Engineer: A lone tryptophan sits in the helical site on our target, a lysozyme inhibitor LprI-like N-terminal domain-containing protein from Pseudomonadota.

The target sequence is: MKSLPPALALLAIATLAQAQEPTYNPAYAACMDKAGGVTAGMIDCIGTELATQDRRLNAAYRTLGQNLTPERRQRLQRTQRLWLQYRDANCDFYADPDGGSLARVAANECVLRETTERAAELERLR

The starting 64-residue minibinder is: MLFEVTVRGKTYEVEAEDAEDAVFELLGDFFFLIDAPDGDPDTAYFLILDEDGNEVEIKVRRLD

Here is the predicted structure of the unmutated complex.
């Protein structure tokens, strides 16, 4: 008569492998639209937004560190140094010397994305 | 405000709104906070990576 299979309850949990979208200033999207796919303009837009996200990252790092024990603060510093090395090496891989202006844009977008995601991660850990 | 910025063994005085502005005015480049000692609220340490991935430390101290 009324039997609910147990397997249905498990399926409700498993569904979202969707990547989180970075949160940029609204001015970034407007800048990219104005660039109209022109490489120099796109890199300028990325650089402007990156300056904002760098300050955001430093603020998040400072706030998180202020609430940590000295031992955990040292662990945070070590992790941040590793993250910096990872970001630069990973995004430099995008800078294919044979890939032209598209590779240059991709490398810049990589730096912006990684920085923005790290800032959000540190903000969540507060 | 007046800041003392030390990088690669050289020291500069920079007038700026805060420590991060002082670094940016001097270097024009992105940098990352690494340490802000509890016992000295006027001092902060930042880091950049050079082209070879080597760490370059930047010390900033508020003077006034």
């Amino acid at each position: 008569m009324k039997s609910l299979p147990p397997a249905l309850a498990l399926l409700a949990i498993a569904t979202l492998a969707q990547a989180q979208e970075p949160t940029y200033n609204p001015a970034y999207a407007a800048c990219m639209d104005k660039a109209g796919g022109v490489t120099a303009g796109m890199i300028d837009c990325i650089g402007t937004e990156l300056a904002t996200q760098d300050r955001r990252l430093n603020a998040a790092y400072r706030t998180l560190g202020q609430n940590l024990t000295p031992e955990r603060r040292q662990r945070l510093q070590r992790t941040q140094r590793l993250w910096l090395q990872y970001r630069d090496a990973n995004c430099d891989f995008y800078a294919d010397p044979d890939g032209g202006s598209l590779a240059r844009v991709a490398a810049n977008e990589c730096v912006l994305r990684e920085t923005t995601e790290r800032a959000a991660e540190l903000e969540r850990l507060r | 405000m007046l800041f003392e910025v030390t990088v690669r063994g050289k020291t500069y005085e920079v007038e700026a709104e805060d420590a991060e502005d002082a670094v940016f005015e001097l270097l024009g480049d992105f940098f990352f906070l690494i340490d802000a000692p509890d016992g000295d609220p006027d001092t902060a340490y930042f880091l950049i990576l050079d082209e070879d991935g080597n760490e370059v430390e930047i010390k900033v101290r508020r003077l006034d």

Analyst: Every structure and change in binding here is computed, not measured. Each variant is built on and compared with the reference, the best design so far.

Engineer: Judge the variant with F31E and L49F: does predicted binding drop?

Analyst: Yes, sharply. In the reference, the backbone of binder F31 hydrogen-bonds to target N58, while L49, on a binder strand, rests against target L84, Q85 and D88. The variant has no reliable pose, so neither the new charge nor the bulkier ring can be singled out.

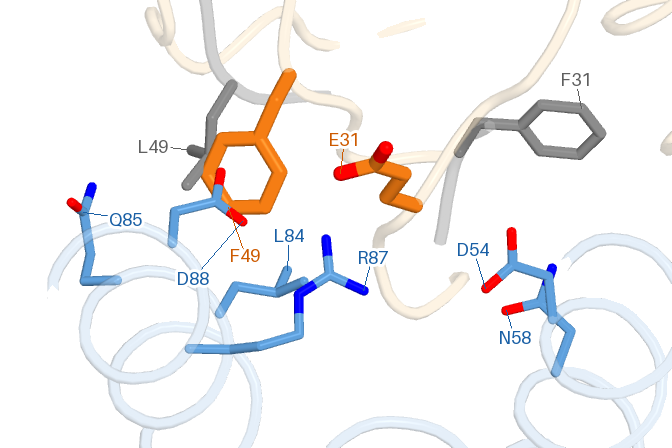
F31E and L49F overlaid on the reference pose, with old side chains gray, new ones orange and target residues, including N58, L84 and D88, blue. Dashes in these pictures mark polar contacts in a single prediction; the text counts only contacts that most of the models share.

Engineer: Choose one label for L47E with L49T: beneficial, detrimental or neutral.

Analyst: Strongly detrimental to predicted binding. Both binder leucines cover target L84 in the reference. The variant's placement is uncertain, but an acid and a small polar residue probably make poor partners for that hydrophobic side chain.

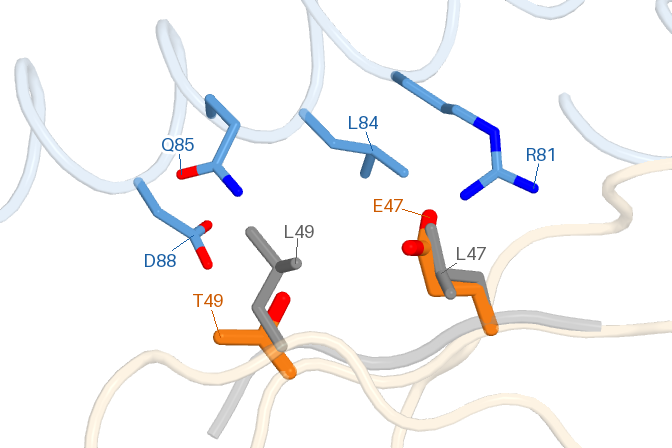
L47E and L49T on the reference pose, beside target R81, L84, Q85 and D88.

Engineer: Is the variant with Y12F and F30K worse at binding than the reference?

Analyst: Yes, it is predicted to be far worse. Binder Y12 has no steady target contact, whereas loop residue F30 lies against target L50, A51 and D54. Losing that aromatic cover may be the cost, though the edits are unseparated and the new contacts unresolved.

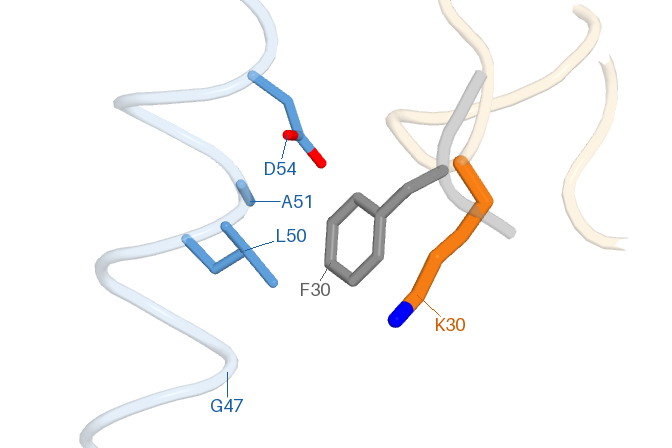
F30K beside target G47, L50, A51 and D54.

Engineer: With F46M and L47Y, does the binder still hold on as well?

Analyst: No, its modelled hold is much weaker. Binder F46 only grazes target N58, and its strand neighbour L47 meets target L84. With no trustworthy pose for the variant, the contacts cannot say which edit matters.

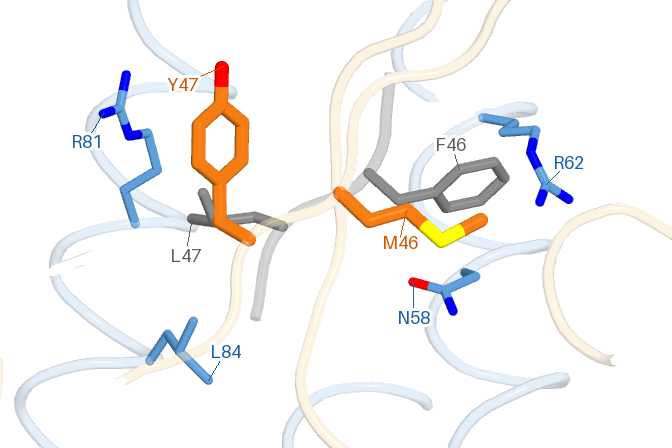
F46M and L47Y beside target N58, R62, R81 and L84.

Engineer: How would F32H with L33E change engagement with the target?

Analyst: It greatly weakens predicted engagement. On the binder's third strand, F32 nestles against target L57, L84 and R87, and L33 against target N58, Y61 and R62. No dependable pose emerges; these surfaces plausibly prefer nonpolar partners.

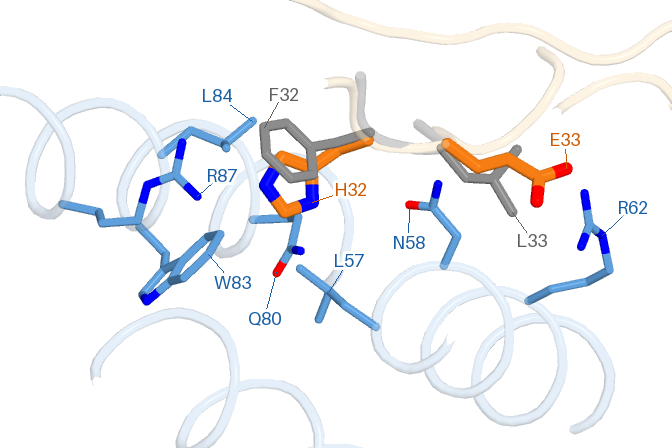
F32H and L33E on the reference pose, beside target L57, N58, R62 and L84.

Engineer: Is binding lower or higher after D18W and D35S?

Analyst: Much lower, as computed. Binder loop residue D18 forms a salt bridge with target R55, while binder D35 just brushes target Q77. Tryptophan cannot replace that charge pairing, a possible cause, but the edits come together and the new geometry is unclear.

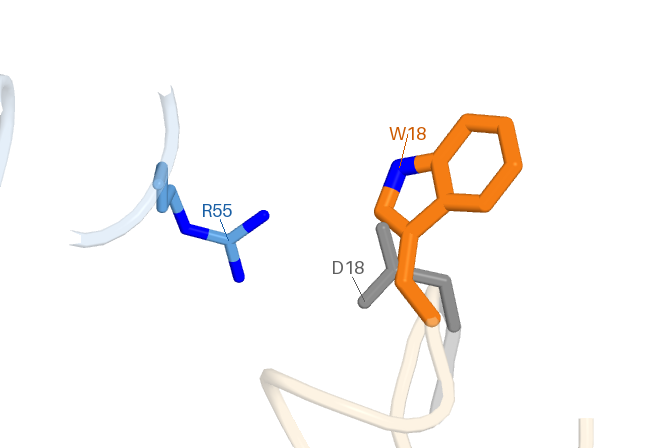
D18W on the reference pose, beside target R55.

Engineer: Judge F32Y with I34M: does binding drop?

Analyst: Yes, the predicted drop is large. Binder F32 occupies the patch around target L57 and L84, and binder I34 leans on target Q77 and R81. The variant cannot be placed reliably. Burying a hydroxyl could be costly, as could losing a branched, strand-favoring residue.

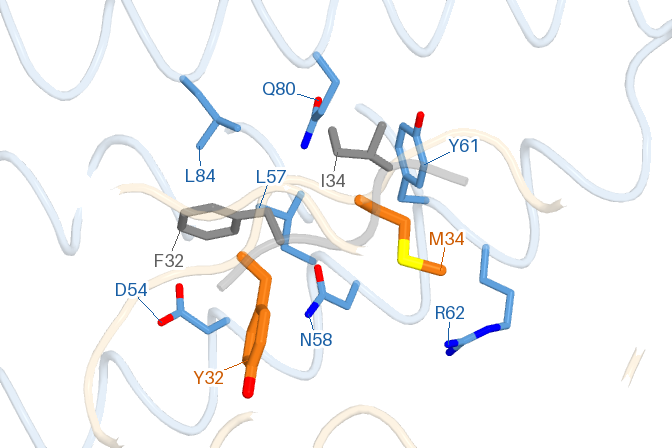
F32Y and I34M on the reference pose, beside target L57, Y61, Q80 and L84.

Engineer: Which label fits F32V with L33F: beneficial, detrimental or neutral?

Analyst: Beneficial in the prediction, and this becomes the reference. Binder V32 touches target Q80 and L84, where phenylalanine reaches L57, L84 and R87. Binder F33 keeps the leucine's partners, and binder L47 gains target R81. Compact valine may suit the strand better, though this pair alone cannot assign credit.

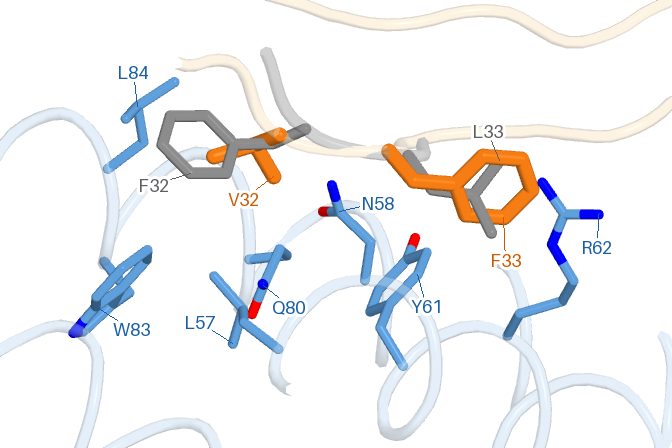
F32V and L33F beside target N58, Y61, Q80, W83 and L84.

Engineer: Is the variant with E25K and F31P worse than this reference?

Analyst: No, its predicted binding is better, and both edits carry forward. Binder helix position 25 has no steady target contact either way. Binder P31 keeps the backbone bond to target N58, while binder E20 and D21 lose their salt bridges to target R55. The contacts don't explain the gain; proline might stiffen the loop, or the charge reversal might help.

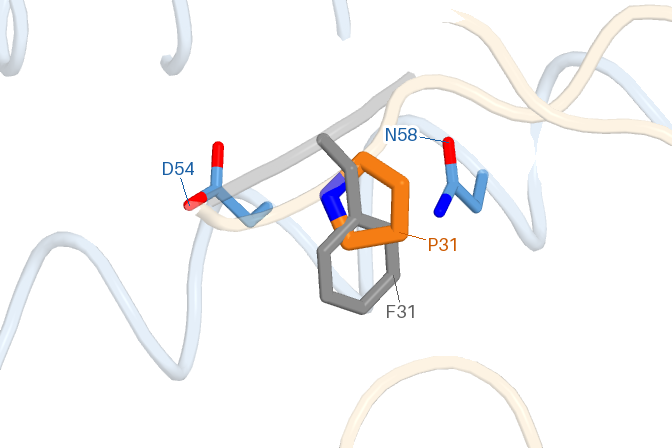
F31P beside target D54 and N58.

Engineer: Does the F46Q variant hold on as well as before?

Analyst: No, it is expected to hold far less well, and it finds no convincing pose. Binder F46 scarcely reaches target N58, so I infer that the ring matters for supporting the binder's own fold.

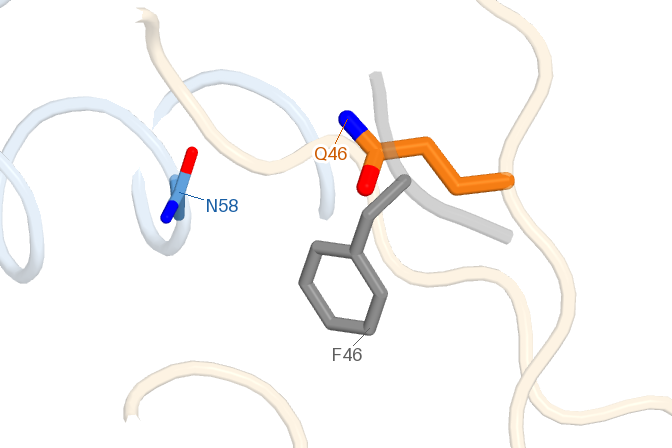
F46Q beside target N58.

Engineer: How would F33Q change engagement?

Analyst: It weakens modelled engagement severely. Binder F33 lies across target N58, Y61 and R62. Glutamine's placement is unresolved, but its polar amide probably cannot replace a hydrophobic group against the tyrosine ring and the arginine's carbon chain.

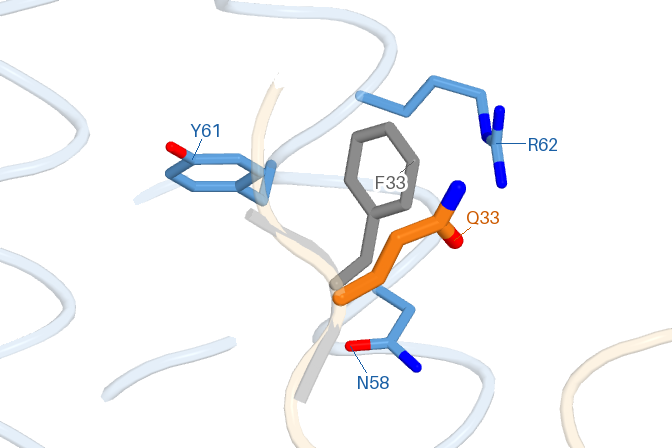
F33Q on the reference pose, beside target N58, Y61 and R62.

Engineer: Is binding lower or higher after V32K and I34N?

Analyst: Far lower, by prediction. Binder V32 meets target Q80 and L84, and the backbone of binder I34 bonds to target Y61 and Q77. The new contacts are unknown, but charged and polar replacements likely unseat this hydrophobic stretch.

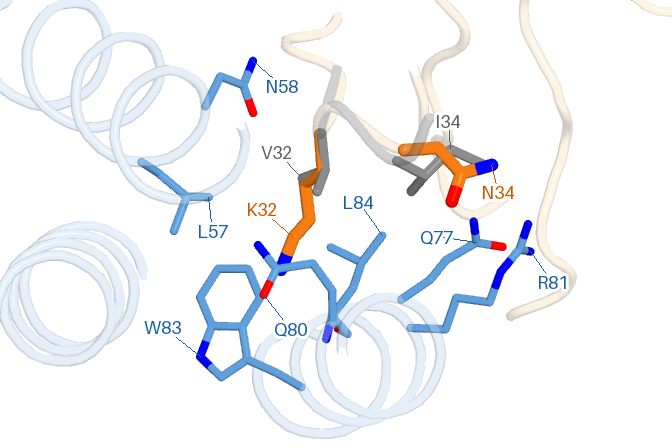
V32K and I34N on the reference pose, beside target Q77, Q80, R81 and L84.

Engineer: Judge P31T with E55Q: does binding drop?

Analyst: Yes, predicted binding drops. Binder T31 retains the backbone bond to target N58, though binder E20 loses its own bond there. Binder strand position 55 trades a salt bridge with target R81 for hydrogen bonds and packing. Lost charge pairing or a looser loop could outweigh the added contacts.

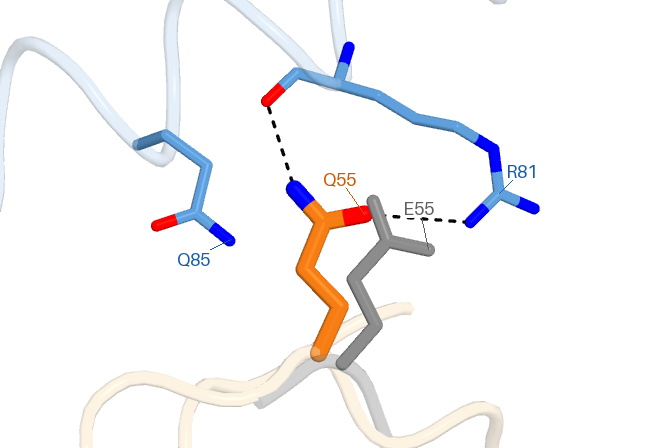
E55Q beside target R81 and Q85.

Engineer: Is D35P beneficial, detrimental or neutral?

Analyst: Heavily detrimental to computed binding. Where aspartate only skims target Q77, proline presses against target Y61 and Q77, but binder I34 loses its backbone bonds to both. Proline's ring probably distorts the strand, and extra packing doesn't compensate.

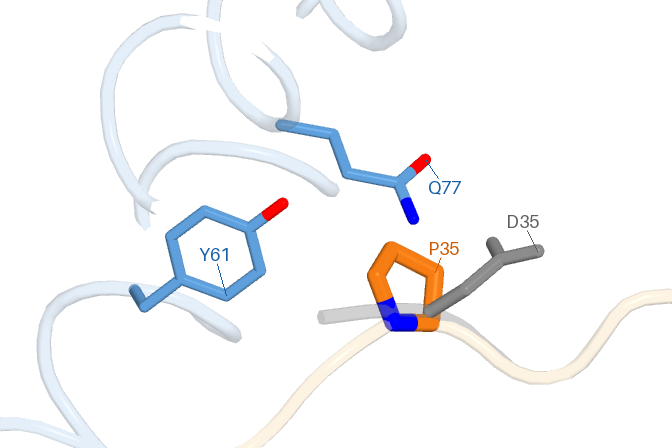
D35P beside target Y61 and Q77.

Engineer: Is the variant with L47Y and L49S worse than the reference?

Analyst: No, it is predicted to be about equivalent, and the reference stays. Binder Y47 keeps target R81 and binder S49 hydrogen-bonds to target D88, but both leave target L84. That bond and a new salt bridge from binder E20 to target R62 may offset the losses. L47Y is therefore tolerable here, hinting that F46M is the problem in their earlier pairing.

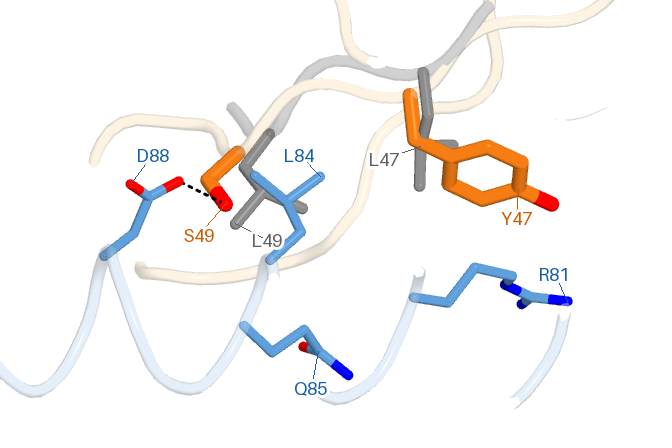
L47Y and L49S beside target R81, L84, Q85 and D88.

Engineer: Does the F33L variant still hold on as well?

Analyst: Yes, and even better in the prediction, so it becomes the reference. Leucine keeps the same contacts with target N58, Y61 and R62, while binder E20, F30 and V32 gain packing against target R55, L50 and L57, respectively. The smaller side chain may let its neighbours settle closer. Since this reverses L33F, F32V probably accounts for that pair's gain.

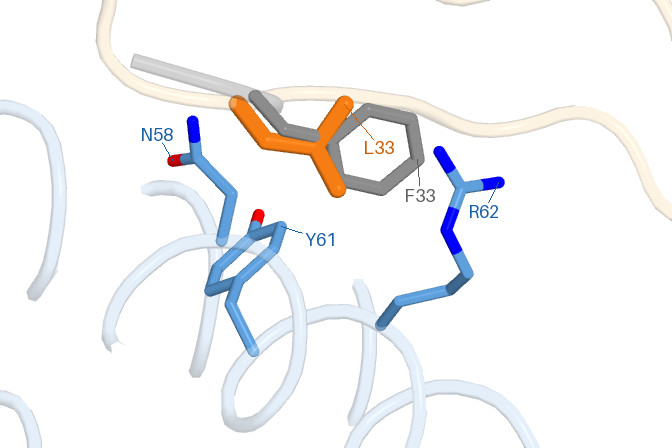
F33L beside target N58, Y61 and R62.

Engineer: Which design ranks highest overall?

Analyst: That last variant, which carries E25K, F31P and F32V and has far better predicted binding than the start: MLFEVTVRGKTYEVEAEDAEDAVFKLLGDFPVLIDAPDGDPDTAYFLILDEDGNEVEIKVRRLD

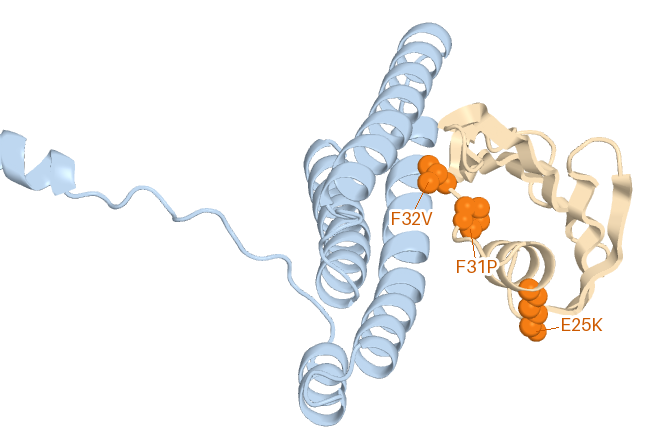
The final complex, with the target pale blue, the binder pale orange and side chains that differ from the start as orange spheres.

Engineer: What does this target want from a binder?

Analyst: The predictions favor a hydrophobic stretch at binder positions 30 to 34, laid against the target's helices. Aromatic F30 covers target L50, A51 and D54. Compact V32 fits target L57, Q80, L84 and the tryptophan, W83. At binder position 33, leucine outranks phenylalanine, and glutamine fares far worse. Backbone bonds tie binder P31 and L33 to target N58, and binder I34 to target Y61 and Q77.

Around that core, the favored design pairs binder acids D18, D38 and E55 with target R55, R73 and R81, respectively. Binder L47 and L49 cover target L84, though tyrosine and serine together do about as well. The predictions argue for keeping binder F46, and for avoiding proline at 35 and charged or polar side chains at 32 to 34, although much of that evidence comes from paired edits.